Mutations in a nanobody designed against an ArnR1-like winged helix-turn-helix protein

A tryptophan, set just before a proline in one helix, is the most distinctive residue of the site examined here. The target is an ArnR1-like winged helix-turn-helix domain-containing protein from a Hadesarchaea archaeon, possibly one domain of it. All structures and binding effects below are inferred by computation, not observed.

Target sequence: MGITEDIQWLKSDEGSLLTIFAIIAKSGPCSLRQIKMSYSKNGDWWPVKLYVKMLEEKKIVEEREGEYSLTEYGKKILETIKATEDLTAL

Starting nanobody: QVQLQESGGGLVQAGGSLRLSCAASGSSRRIRLAGWYRQAPGKQRELVAVINGIYTLYADSVKGRFTISRDNAKNTVYLQMDSLRPEDTAVYYCNAQFRGLGRVNYWGQGTQVTVSS

Backbone model:
Amino acid sequence: MGITEDIQWLKSDEGSLLTIFAIIAKSGPCSLRQIKMSYSKNGDWWPVKLYVKMLEEKKIVEEREGEYSLTEYGKKILETIKATEDLTAL
Amino acid sequence: QVQLQESGGGLVQAGGSLRLSCAASGSSRRIRLAGWYRQAPGKQRELVAVINGIYTLYADSVKGRFTISRDNAKNTVYLQMDSLRPEDTAVYYCNAQFRGLGRVNYWGQGTQVTVSS
């Protein structure tokens, strides 16, 4: 699966998945609790757990000792999104 | 407005199977993120399974025995429960978020599952 398809996938779920990605990109390494508090202070844990699992399965994020951060592939996705946003705005 | 309707609960012997259904009504909007929770008497409500697209997450206590699935055409979510144990006895609740309705959780009324020894 290519990077363009993965970016489309990130954007597809009403922005929820992209929001989790952005939190990890900004705050990583960060714990699941930190991600949950940024995503939905008063919401349930399970959507956050599922979204993080989805990102891990695509190798976009990685976990070490309870903390999540972008992989090298995740950083490439972030750079590509930033470049695409700039071009789209023009 | 949007309502979730659970069905498929009942009394079953240990080792048996049940299939729960959760059908959305009152809106043409498709289920996006859905899950099953359960609550036994005197206990807190706990996650059983959740599904978004092809991705799933299960509580450790049910992994390998329960399967969550969905039918987009029927706007319905299922929980197949196999190898049932007395400790699976609970009221099972369906929960969903819908496309275009944000991160708002909608809940069903619950369906009783009772597993006898």

Numbering runs sequentially along each chain, not by an antibody scheme. Mutations always belong to the binder, and each variant is compared with the parent sequence, the best design so far. The starting nanobody has no reliably modelled placement on the target.

1. Leu33 to Phe in CDR1 accompanies Ile51 to Leu, Tyr55 to Leu and Leu57 to Ala in CDR2, none with known contacts. For this variant, binding probably deteriorates. Its placement is also uncertain, so no structural cause can be given.

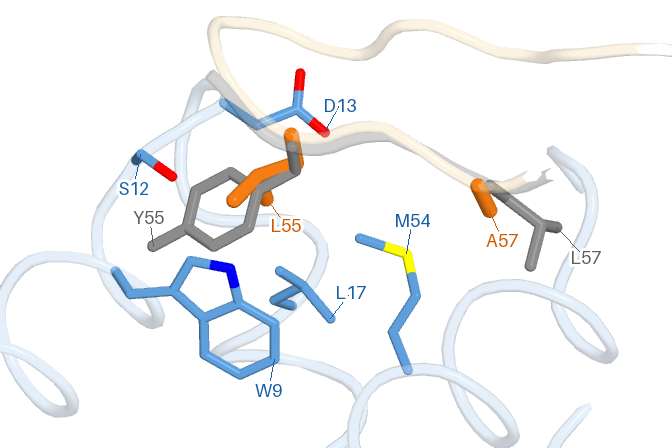
Tyr55 to Leu and Leu57 to Ala, with the old binder overlaid on the new pose, show old side chains in gray, new in orange, and target Trp9, Asp13 and Met54 in blue. These views use one predicted model apiece and draw its polar contacts as dashes; the text counts only contacts that most of the models share.

2. Thr56 to Ala in CDR2 joins Asn95 to Asp, Gly100 to Thr and Asn105 to Gly in CDR3, again without known contacts. The prediction is that binding stays about the same. Asp95 packs and hydrogen-bonds with target Trp46, Thr100 makes a backbone hydrogen bond to target Glu14, and Ala56 and Gly105 find no stable partner. Repulsion between Asp95 and target Asp44 may offset the gains. The parent sequence stays.

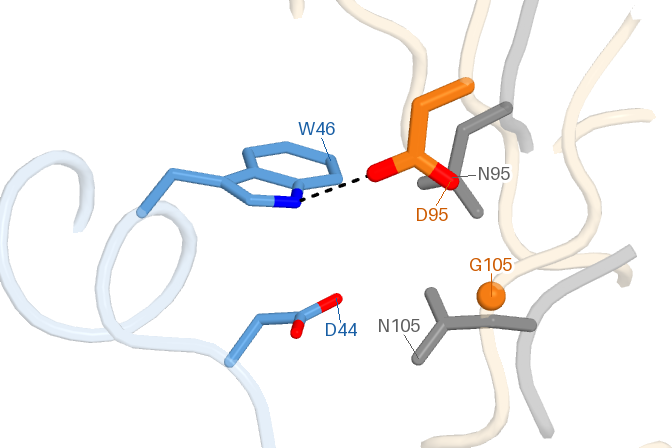
Asn95 to Asp and Asn105 to Gly appear beside target Asp44 and Trp46.

3. Ile51 to Leu, Tyr55 to Val, Thr56 to Ile and Leu57 to Gly alter CDR2, whose contacts are still undefined. With these in place, the target is predicted to be engaged less well than by the parent sequence. No dependable pose emerges to explain why.

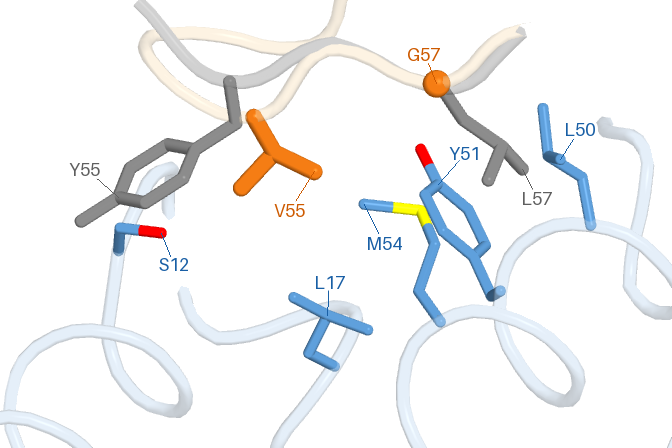
Tyr55 to Val and Leu57 to Gly, with the old binder overlaid on the new pose, appear near target Leu50, Tyr51 and Met54.

4. Leu33 to Asn, Gly35 to Gln, Leu57 to Asp and Gly100 to Pro span all three CDRs, at positions without established partners. The computed affinity falls. The placement remains unresolved, and no single mutation can be blamed.

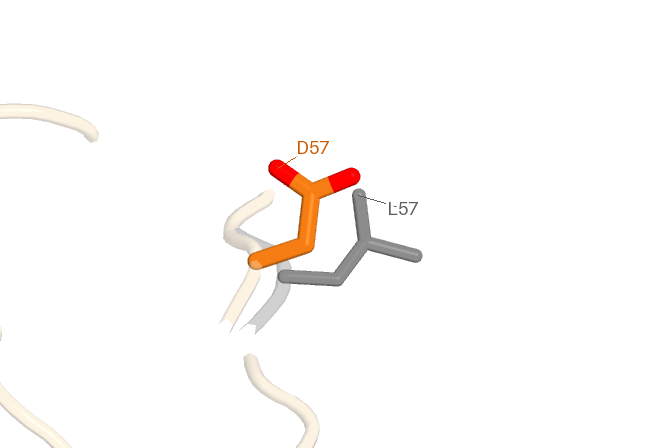
Leu57 to Asp is shown with the old binder overlaid on the new pose and no target residue near enough to draw.

5. Asn52 to His in CDR2 is paired with Arg99 to Lys in CDR3, neither having known contacts. The binding outlook is likely positive. His52 hydrogen-bonds to target Asp13 and rests against it and target Leu50, Tyr51 and Met54, while Lys99 only grazes target Glu14. An imidazole ring plausibly suits this boundary between acidic and nonpolar surface, although neither mutation is tested alone. Both enter the parent sequence.

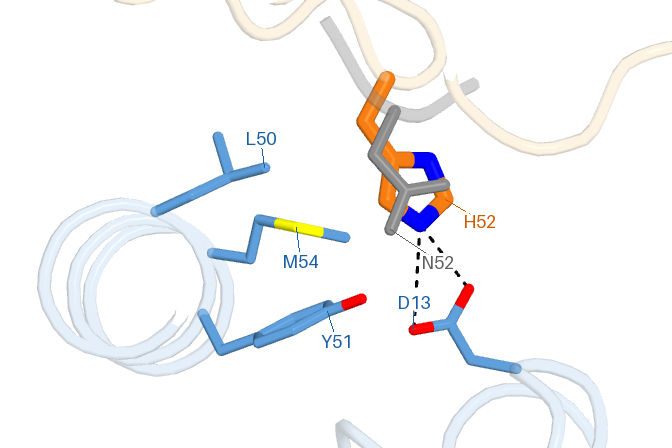
Asn52 to His appears among target Asp13, Leu50, Tyr51 and Met54.

6. Leu101 to Tyr replaces a CDR3 residue with no lasting target contact. The binder is expected to bind about as tightly as before. The tyrosine finds no partner either, which probably explains the indifference, and it is not retained.

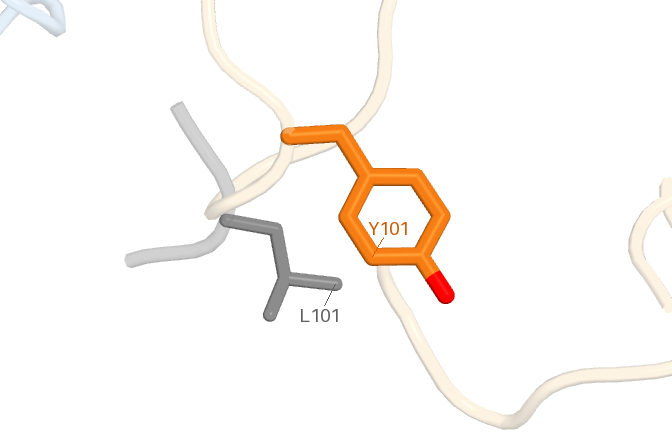
Leu101 to Tyr is shown with no target residue within drawing range.

7. Arg32 to Asn, Gly53 to Gln, Tyr55 to Asn and Leu57 to Asp come together. In CDR1, Arg32 lies against target Asp13 and Glu14, forming a salt bridge with the former. Tyr55 covers target Met54 and Glu57, Leu57 meets target Lys49, and Gly53 has no regular partner. For this variant, binding probably weakens. The pose becomes uncertain, perhaps because ionic pairing and nonpolar packing are removed at once.

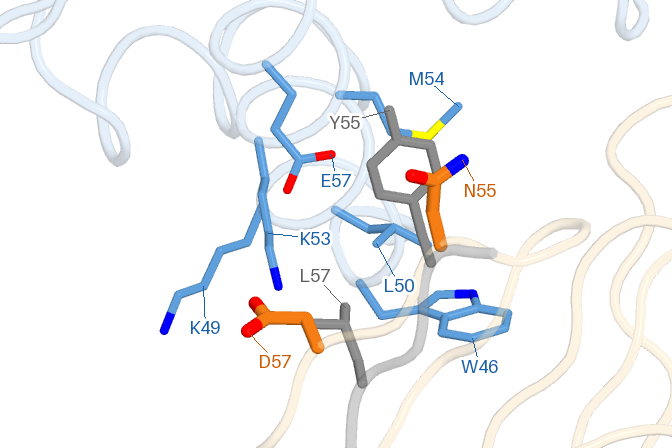
Tyr55 to Asn and Leu57 to Asp appear with target Lys49, Met54 and Glu57.

8. Arg32 to Asn and Leu57 to Asp recur, now with Leu33 to Ala and His52 to Leu. Besides the contacts just described, Leu33 rests on target Trp46 and His52 hydrogen-bonds to target Asp13. The prediction is reduced binding. Again no reliable pose remains. Leucine cannot supply the histidine's hydrogen bond and alanine offers little packing, but their shares of the loss are unknown.

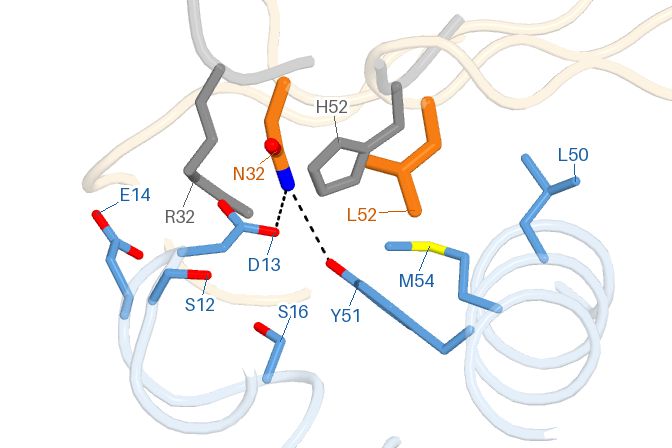
His52 to Leu and Arg32 to Asn appear with target Asp13, Glu14, Tyr51 and Met54.

9. Val50 to Leu lengthens a CDR2 side chain that lies against target Trp46. With it in place, the target is predicted to be engaged better than by the parent sequence. The leucine reaches target Pro47 and Leu50, and binder Leu33 also meets that proline. Better filling of this nonpolar patch apparently outweighs losing the hydrogen bond from binder Tyr37 to target Trp46 and the contact of His52 with target Tyr51. The mutation is carried forward.

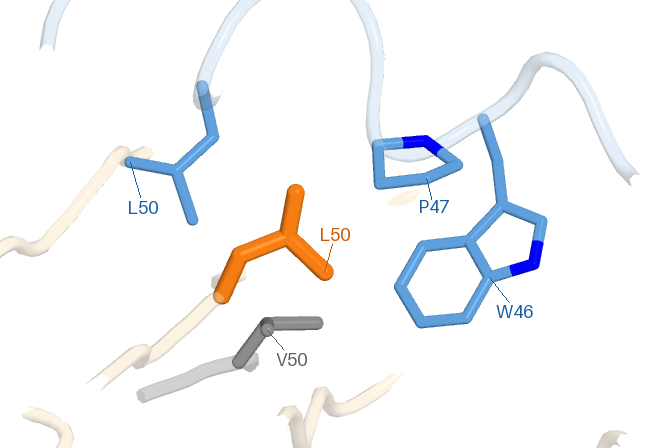
Val50 to Leu appears against target Trp46, Pro47 and Leu50.

10. Tyr55 to Glu is combined with Asn95 to Lys, Lys99 to Pro and Asn105 to Ser. Tyr55 covers target Met54 and Glu57, Asn95 has no steady partner, and Lys99 and Asn105 brush target Glu14 and Asp44, respectively. The modelled affinity drops. Lys95 forms a salt bridge with target Asp44 and packs on target Trp46, Ser105 hydrogen-bonds to both, and Pro99 still skims target Glu14. Glu55 keeps the methionine contact but approaches target Glu57, and that repulsion may outweigh the additions.

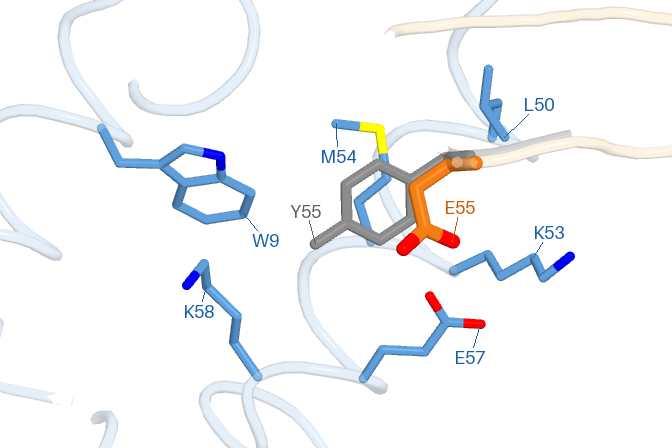
Tyr55 to Glu appears near target Lys53, Met54 and Glu57.

11. Tyr55 to Glu returns with Leu101 to Phe, exchanging the ring on target Met54 and Glu57 and a leucine that now grazes target Glu14. The binding outlook is likely negative. Phe101 makes the same marginal contact, and binder Arg103 loses its hydrogen bond to that glutamate's backbone. Glu55 again sits near target Glu57, making like charges the likelier cause.

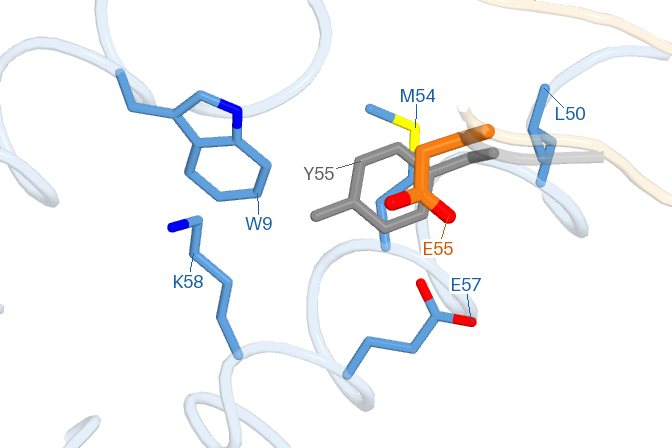
Tyr55 to Glu is drawn with target Trp9, Met54 and Glu57.

12. Tyr55 to Asp, Thr56 to Arg, Asn95 to Gly and Leu101 to Arg are made together. Thr56 forms a backbone hydrogen bond with target Lys53, and the others begin as just described. The binder is expected to bind less tightly. Arg56 preserves that bond, Gly95 and Arg101 make only glancing contact, and Arg103 again loses its bond to target Glu14. Asp55 lies close to target Glu57, suggesting that a shorter acid suits this position no better.

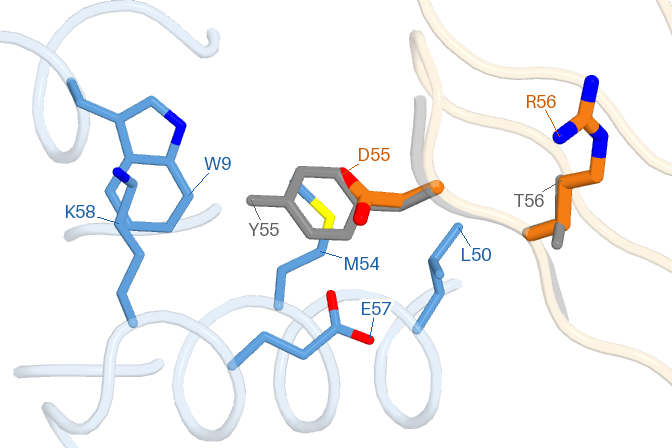
Tyr55 to Asp and Thr56 to Arg appear with target Met54, Glu57 and Lys58.

13. Ser28 to Ile changes a CDR1 residue that has no stable contact. For this variant, binding probably persists about unchanged. The isoleucine likewise stays clear of the target, and the parent sequence stands.

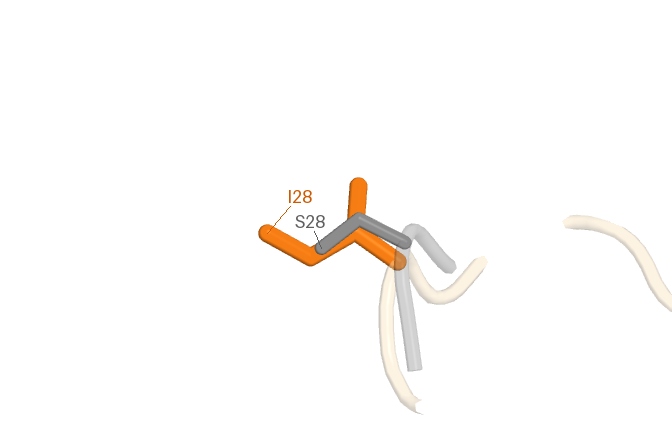
Ser28 to Ile is shown with no target residue close enough to include.

14. Leu33 to Ile moves the branch point of a side chain resting on target Pro47. The prediction is weaker binding. Yet Ile33 adds target Leu50 and Tyr51 to that contact, while binder Arg32 hydrogen-bonds to the same tyrosine and His52 packs against it. These contacts do not explain the decline, and the mutation is set aside.

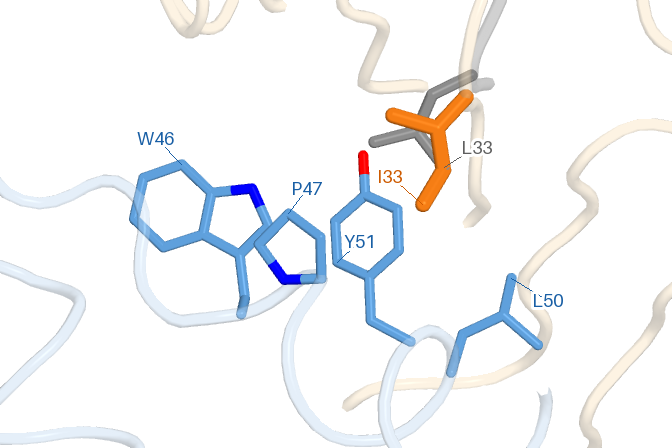
Leu33 to Ile appears with target Trp46, Pro47, Leu50 and Tyr51.

15. Arg32 to Ser accompanies Leu33 to Ile, replacing the residues that pair with target Asp13 and rest on target Pro47. The target is predicted to be engaged about as well as by the parent sequence, which stays. Ser32 only brushes the aspartate, while Ile33 spreads over target Trp46, Pro47, Leu50 and Tyr51. Serine thus offsets the cost of isoleucine alone, perhaps by giving it room, so the salt bridge seems dispensable here.

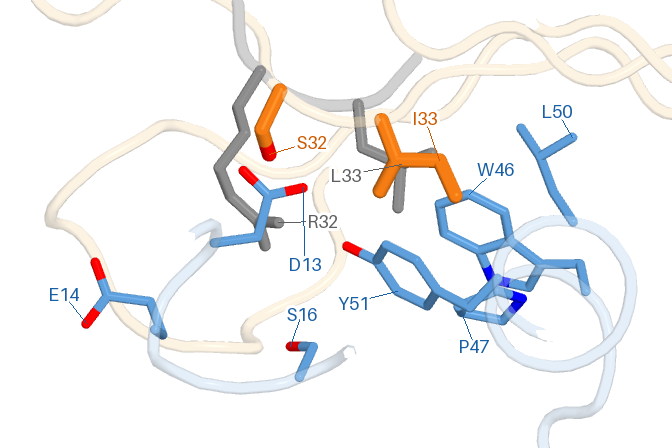
Leu33 to Ile and Arg32 to Ser appear with target Asp13, Trp46, Pro47 and Tyr51.

16. Ser28 to Ile, Arg32 to Ser and Leu33 to Ile are joined by Phe98 to Gln in CDR3. Phe98 grazes target Glu14, and the others begin as above. The computed affinity rises greatly, and all four are kept. Ser32 packs against target Asp13 and Ile33 against target Pro47, Leu50 and Tyr51. Binder Tyr37 gains a hydrogen bond to target Asp44, Tyr55 reaches target Trp9, and Gln97 meets target Pro47, while Gly100 and Arg103 give up backbone hydrogen bonds around target Glu14. Ile28 and Gln98, the only differences from variant 15, have no steady contacts and may act by reshaping the loops. Ile28 alone was neutral, which hints at Gln98, but that mutation is never isolated.

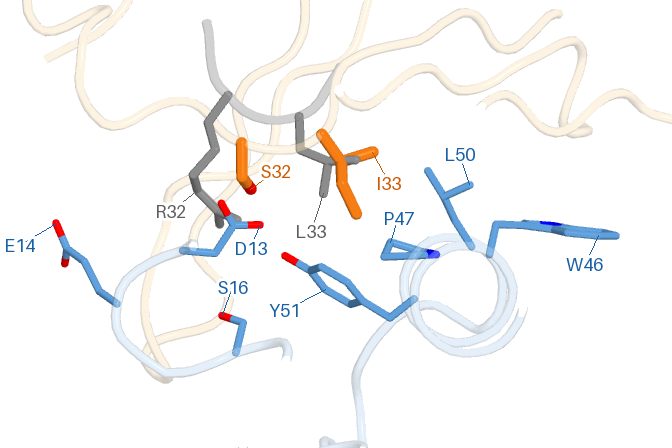
Leu33 to Ile and Arg32 to Ser are drawn with target Asp13, Pro47, Leu50 and Tyr51.

Variant 16 is the best design overall, with a confidently modelled interface and far better predicted binding than the start. It carries Ser28 to Ile, Arg32 to Ser, Leu33 to Ile, Val50 to Leu, Asn52 to His, Phe98 to Gln and Arg99 to Lys.

Final nanobody: QVQLQESGGGLVQAGGSLRLSCAASGSIRRISIAGWYRQAPGKQRELVALIHGIYTLYADSVKGRFTISRDNAKNTVYLQMDSLRPEDTAVYYCNAQQKGLGRVNYWGQGTQVTVSS

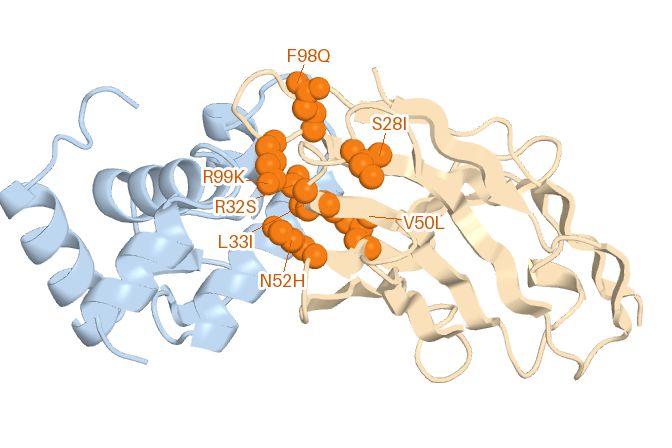
The whole final complex shows the target in pale blue, the binder in pale orange, and side chains that differ from the start as orange spheres.

The predictions favor covering target Trp46, Pro47, Leu50 and Tyr51 with aliphatic side chains, supplied by binder Ile33, Leu47, Leu50 and Leu57. Leucine at binder position 50 has the clearest individual support, whereas isoleucine at 33 is favored only together with other changes, including serine at 32. Binder Tyr55 provides a ring against target Trp9, Met54 and Glu57.

Around this core, the models favor hydrogen-bonding and basic groups facing the target's acidic loops: binder His52 at Asp13, Arg30 and Lys99 at Glu14, and Tyr37 at Asp44. Binder Thr56, Gly100 and Arg103 add hydrogen bonds involving backbone atoms. The predictions disfavor an acid at binder position 55, and combinations that put small or charged residues at 57, although neither is tested alone. Extra bulk at binder position 101 brings no predicted benefit.